User: An arginine juts from a helix at the site this nanobody faces on a DUF1330 domain-containing protein from Roseobacteraceae.

Target: MVFRVTVHLWQTPGAARAFRQFEDQAMEIMRGYGAEITVEVPEGAEVPDEIHHLTFPSPAEFTAYRLDHRLQDLAPLREQGVQKTALFWPDGPPEA

Starting nanobody: EVQLQASGGGLVQAGGSLRLSCAASRSIFRIIGTGWYRQAPGKQRELVASILGGYLTHYPDSVKGRFAISRDNAENTVYLQMNSLKPEDTAVYYCNTFDSYGNSFWGQGTQVTVSS

Predicted structure:
Amino acid sequence: MVFRVTVHLWQTPGAARAFRQFEDQAMEIMRGYGAEITVEVPEGAEVPDEIHHLTFPSPAEFTAYRLDHRLQDLAPLREQGVQKTALFWPDGPPEA
Amino acid sequence: EVQLQASGGGLVQAGGSLRLSCAASRSIFRIIGTGWYRQAPGKQRELVASILGGYLTHYPDSVKGRFAISRDNAENTVYLQMNSLKPEDTAVYYCNTFDSYGNSFWGQGTQVTVSS
């Protein structure tokens, strides 16, 4: 069963290079888990800088991506370039 | 700042069992997923158990049927039950979590040593 996640991303002001570097590397890692990625750049006030629509082959691949140690290695770059993120669940949140 | 601490490691004979615990220094709102990975000297890190939400578990073939991950939200604790341990399970075991805001939390590991 495919697993869909929508991510809203806000870039740290003035940190476009770090933001892009982090996101490009994170996308490369998640593609290694079979993710399909669609990037939306919304217009308007009070919107995120980017919206990523992710489809993983299953919840297991999404979870393994999120736990991948390479994301830990990228944490300083993320802290520099990403002001804020939020995760949304088009098919409903994972139940406790 | 949330810190994770894995505990419950130790020395055990082959065929034995251990139960590892992973505790956060304070409550993490909106935890979505948790996992356990291990690393032995000279080996790559290996994810050995994960749980998404409260029930979506996954294990690699190397530990499937022997390891079980569970989460106790009331105690803010995640467990890894390890049964039928083998010398090749010897490693430092780490836990990590992520929340619905895209934050990841990592922590100190615990040594598991399985003697033959």
């Amino acid at each position: 069963m495919v697993f869909r996640v929508t991510v809203h991303l806000w870039q740290t002001p003035g940190a476009a290079r770090a933001f892009r570097q982090f996101e490009d590397q994170a996308m490369e890692i998640m593609r290694g888990y079979g993710a399909e990625i669609t990037v939306e750049v919304p217009e308007g006030a009070e919107v995120p800088d980017e919206i990523h629509h992710l489809t993983f082959p299953s919840p297991a691949e999404f979870t393994a991506y999120r736990l991948d140690h390479r994301l830990q290695d990228l944490a300083p770059l993320r802290e520099q370039g990403v002001q804020k993120t939020a995760l949304f669940w088009p098919d409903g949140p994972p139940e406790a | 700042e949330v810190q994770l601490q894995a505990s419950g490691g130790g020395l055990v004979q082959a065929g034995g069992s251990l139960r590892l615990s992973c505790a956060a220094s304070r409550s993490i709102f909106r935890i979505i997923g948790t996992g356990w990975y291990r690393q032995a000297p000279g080996k790559q890190r290996e994810l050995v158990a994960s749980i998404l939400g409260g029930y979506l578990t996954h294990y690699p073939d190397s530990v499937k049927g022997r390891f079980a991950i569970s989460r106790d939200n009331a105690e803010n604790t995640v467990y890894l039950q390890m049964n039928s341990l083998k010398p090749e399970d010897t490693a430092v075991y780490y836990c990590n979590t992520f929340d619905s805001y895209g934050n990841s939390f990592w922590g100190q590991g615990t040594q598991v040593t399985v003697s033959s």

How do the two meet?

Reply: Every structure and outcome here is computed, with the predicted interface being judged and nothing measured. Numbering runs sequentially along each chain, without an antibody scheme. That arginine is the target's R66. The binder's CDR3 lies against its helix and reaches the strand carrying T85 and L87, while CDR2 sits by target F3, P59 and the P94–E95 loop.

User: Are G53I, L56G and S104E, made together in the binder, neutral for binding?

Reply: No, they are predicted to be highly detrimental, leaving no reliable pose. In the starting design, G53 grazes target P94 and E95, L56 rests on P59, and S104 hydrogen-bonds to R66. Added bulk, lost packing or the new charge could each be responsible, so the starting design remains the current lead.

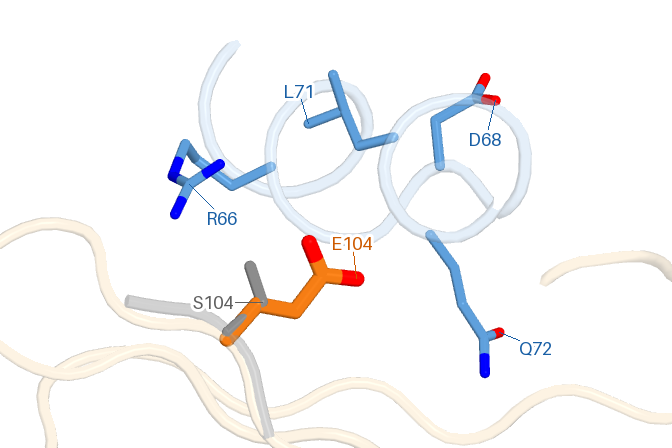
S104E overlaid on the earlier pose near target R66, D68, L71 and Q72, with the old side chain gray, the new one orange and target residues blue. Only one of the repeated predictions is pictured each time, with dashes for its possible hydrogen bonds; the discussion ignores those that don't recur across predictions.

User: Do L52Y, G53L and G54L together strengthen or weaken the complex?

Reply: They weaken it greatly in the prediction, and no convincing pose emerges. Binder L52 normally nestles among target F3, P59, F62 and P94, while the two glycines make little contact. Enlarging all three may overcrowd CDR2, though no single mutation can be blamed.

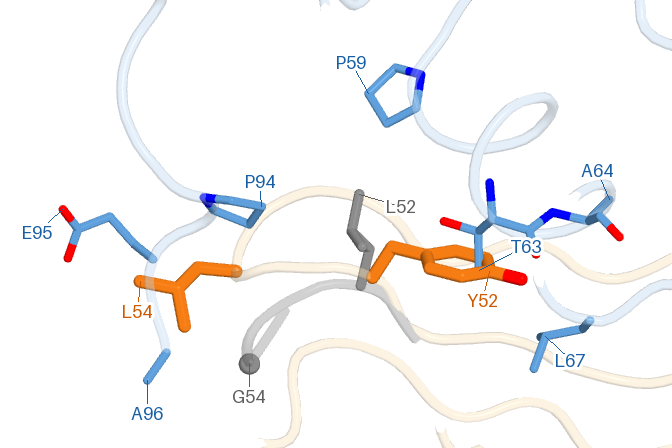
L52Y and G54L overlaid on the earlier pose near target P59, T63, A64, L67 and the P94–A96 stretch.

User: Say we engineer in T34S. Gain, loss or no real change?

Reply: A predicted gain, making this the current lead. Either CDR1 residue only brushes target L67. Elsewhere, binder N103 gains a backbone hydrogen bond to R66, and Y101 loses its bond to T85. Removing a methyl group may let CDR3 settle differently, but the contacts offer no clear explanation.

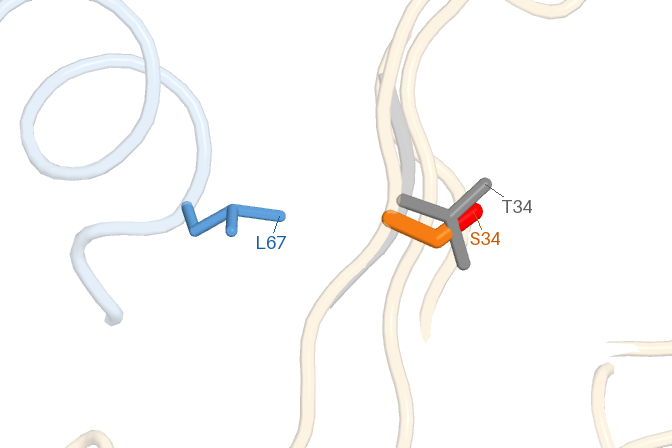
T34S beside target L67.

User: Is Y101R something I'd regret ordering?

Reply: Not really, as predicted binding is about the same. In the current lead, this CDR3 tyrosine only skims target R78, T85 and L87. Arginine makes a backbone hydrogen bond to T85, but binder N103 loses its bond to R66, perhaps an even trade. The tyrosine stays.

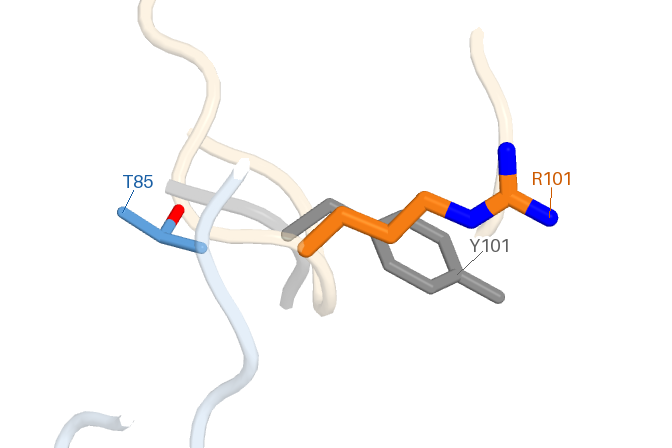
Y101R beside target T85.

User: How does N96D alter the interaction?

Reply: The predicted interaction is severely diminished, with no dependable pose. N96, in CDR3, lies against target L67 and hydrogen-bonds to its backbone. Aspartate is similar in size but lacks the amide donor, and its charge is probably costly to bury beside a leucine.

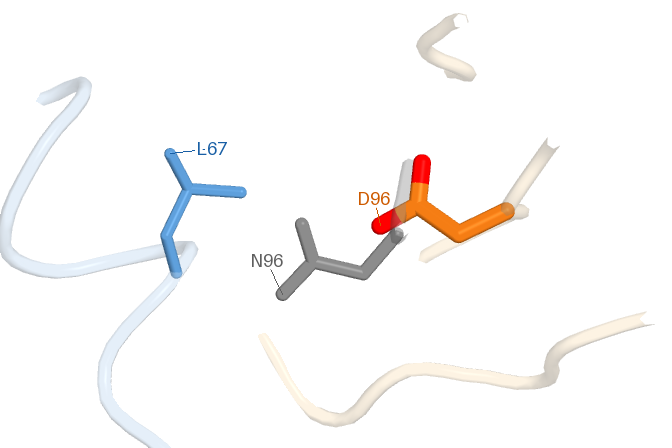
N96D beside target L67.

User: Is L56F a neutral change?

Reply: Yes, it is predicted to be neutral, and is not kept. The CDR2 leucine contacts target P59, whereas phenylalanine also reaches A60, and binder G54 gains a backbone-to-backbone bond with E95. There seems to be room for a ring here, but little reward.

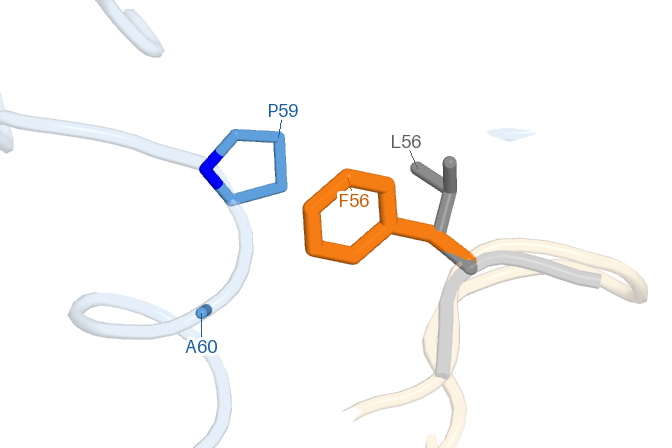
L56F beside target P59 and A60.

User: Does L52F strengthen or weaken the complex?

Reply: It weakens the modelled complex, so leucine stays. Phenylalanine keeps the contacts with target F3, P59, F62 and P94 and adds T63. Binder Y101 regains its backbone bond to T85, while N103 loses its bond to R66. The ring may be too bulky for this hydrophobic patch, shifting the binder as it touches more.

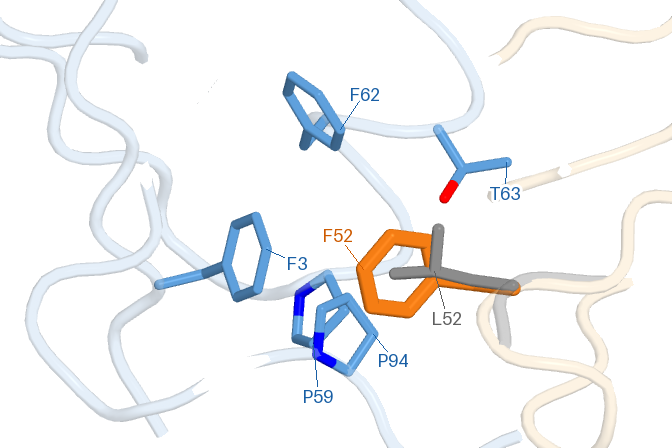
L52F among target F3, P59, F62, T63 and P94.

User: Say we put in S100D. Gain, loss or no real change?

Reply: A predicted loss, so it is dropped. In the current lead, this CDR3 serine makes only glancing contact with target L87, whereas aspartate forms a backbone-to-backbone hydrogen bond with it. That does not explain the loss, though a carboxylate may sit poorly near the hydrophobic L87 and W89.

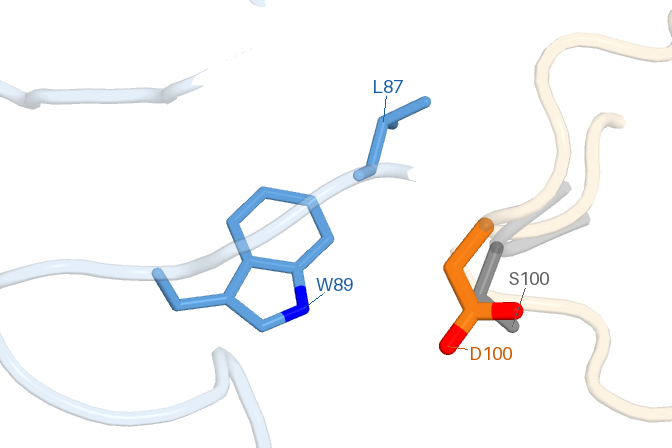
S100D beside target L87 and W89.

User: Would I regret ordering N96S?

Reply: No, predicted binding improves, and this variant becomes the current lead. Serine gives up asparagine's packing and hydrogen bond with target L67, now just grazing it, while binder framework residue Y37 gains a hydrogen bond to Q72. A smaller, uncharged residue may let this face settle better against the target.

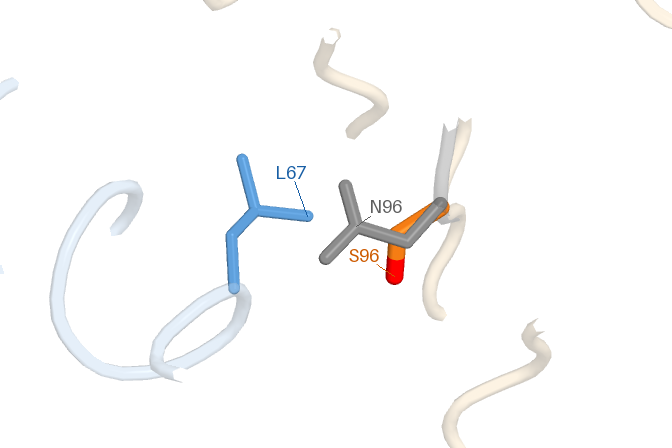
N96S beside target L67.

User: What does Y55W do to the interaction?

Reply: It leaves the predicted interaction essentially unaltered. Both CDR2 rings have only marginal contact with target P94, so the larger one apparently finds nothing more to grip. Binder Y37 loses its bond to Q72, and the mutation is not adopted.

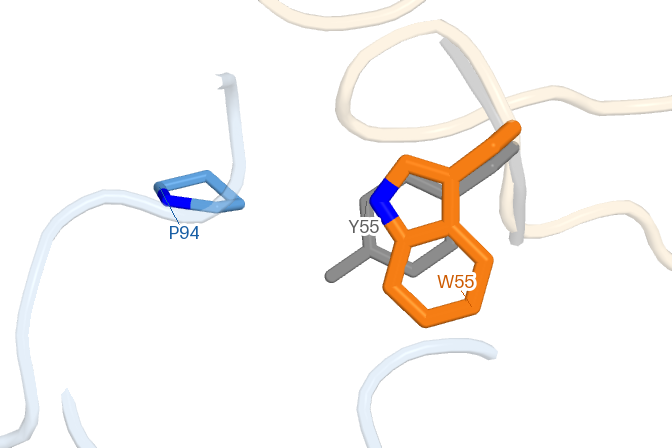
Y55W beside target P94.

User: Is G102L neutral as far as binding goes?

Reply: No, it is predicted to be beneficial, and it joins the current lead. The CDR3 glycine offers only backbone hydrogen bonds, to target R66 and R78. Leucine keeps the R66 bond and presses against V7, R66 and L87, probably filling a hydrophobic space that glycine leaves empty. Binder Y101 gains backbone bonds to R78 and T85, although Y37 and R45 lose their bonds to Q72.

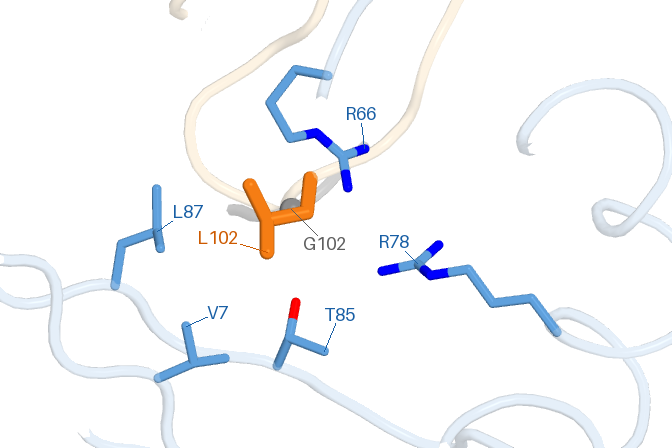
G102L among target V7, R66, R78, T85 and L87.

User: Does G35I strengthen or weaken the complex?

Reply: It weakens it sharply in the prediction, so glycine stays. This CDR1 position goes from hardly meeting target L67 to packing against it. That sounds favorable, but a branched side chain may prop the surfaces apart or crowd the binder's own neighboring residues.

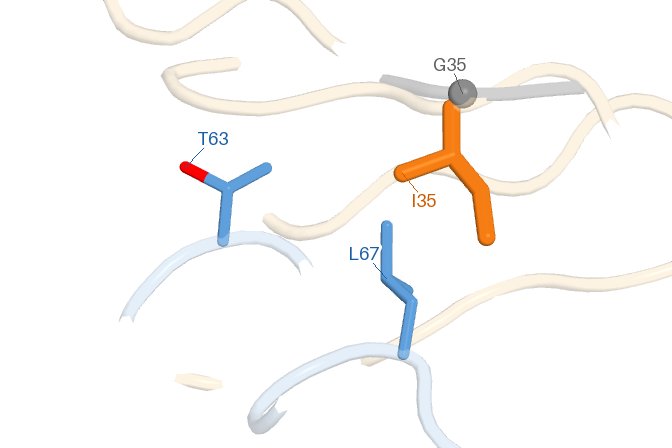
G35I beside target T63 and L67.

User: Say we combine G54F, S100K and Y101R. Gain, loss or no real change?

Reply: A predicted gain, and all three enter the current lead. Binder position 54 goes from brushing target E95 and A96 to making a backbone hydrogen bond with E95. K100, like serine, only grazes L87, and R101 keeps tyrosine's backbone bonds to R78 and T85. Binder L52 loses contact with P59. Y101R alone is neutral in an earlier background, but credit within this trio cannot be assigned.

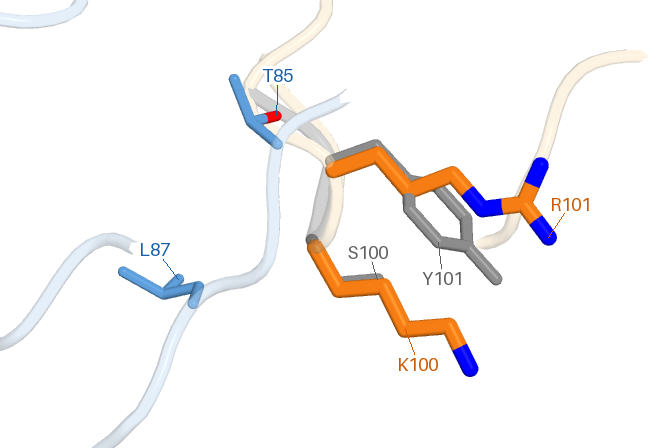
Y101R and S100K beside target T85 and L87.

User: Is F98W something I'd regret ordering?

Reply: Probably, since predicted binding gets far worse and no credible pose remains. F98, in CDR3, sits among target F62, T63, R66 and L67 along the helix. That space seems to suit a single ring, and tryptophan's fused pair is likely too large.

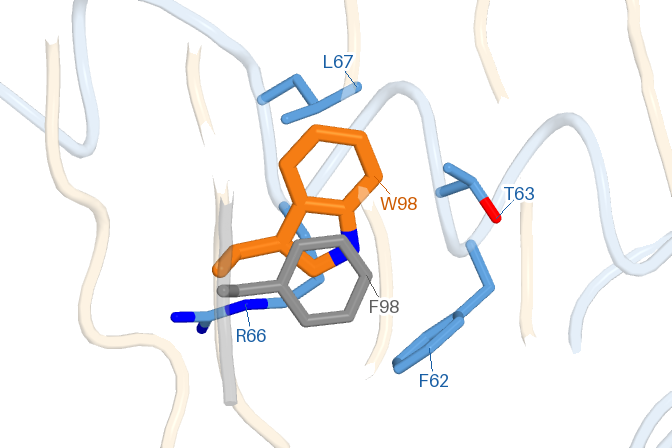
F98W overlaid on the earlier pose among target F62, T63, R66 and L67.

User: How does Y55Q alter the interaction?

Reply: The modelled interaction is about the same, and tyrosine is retained. In the current lead, Y55 lies against target E95 and makes a backbone hydrogen bond with it. Glutamine keeps only the packing, and binder F54 also loses its bond to E95, suggesting that these bonds contribute little.

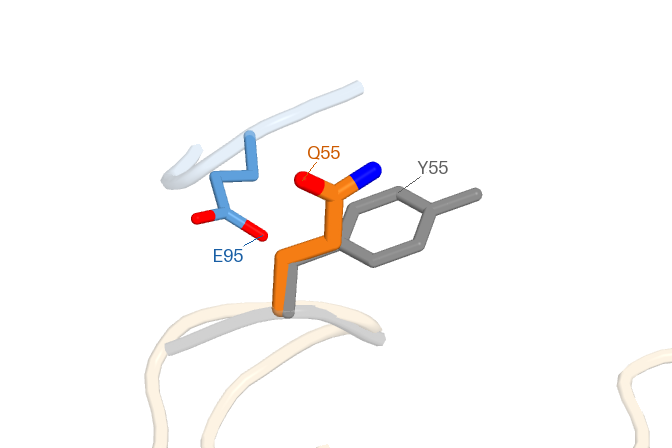
Y55Q beside target E95.

User: Are G33V, S96N and R101Q neutral in combination?

Reply: No, they are predicted to be very detrimental, with no trustworthy pose. In the current lead, binder G33 has no consistent target contact, S96 hydrogen-bonds to Q72, and R101 makes backbone bonds to R78 and T85. S96N undoes a favorable mutation, but asparagine does support a pose in earlier designs. Valine might distort CDR1, though the effects cannot be separated.

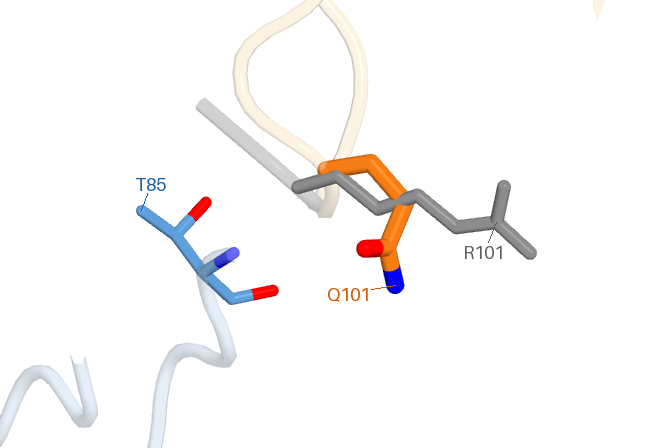
R101Q beside target T85.

User: Which design comes out best, and what does this target want?

Reply: The best carries T34S, G54F, N96S, S100K, Y101R and G102L. It has a confident modelled interface and is predicted to bind far better than the starting design.

Final nanobody: EVQLQASGGGLVQAGGSLRLSCAASRSIFRIIGSGWYRQAPGKQRELVASILGFYLTHYPDSVKGRFAISRDNAENTVYLQMNSLKPEDTAVYYCSTFDKRLNSFWGQGTQVTVSS

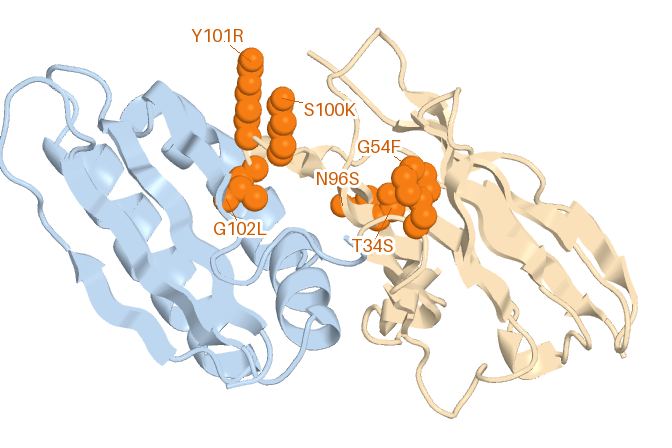
The whole final complex, with the target pale blue, the binder pale orange and side chains that differ from the start as orange spheres.

The predictions favor hydrophobic side chains of the right size at three binder positions: phenylalanine at 98 against the target's F62–L67 helical stretch, leucine at 102 against V7, R66 and L87, and leucine at 52 against F3, F62 and P94. Around these, CDR3 hydrogen-bonds to target R66, Q72, R78 and T85, often through backbone atoms.

Near target L67, they favor small, uncharged binder residues, with serine at 34 and 96 and glycine at 35. Positions 55, 56 and 101 tolerate the single substitutions tried, while F54, K100 and R101 are supported only as a group. The changes to avoid, by these predictions, are aspartate at 96 or 100, a larger ring at 98, an aromatic at 52 and added bulk at 35, even where they appear to add contact.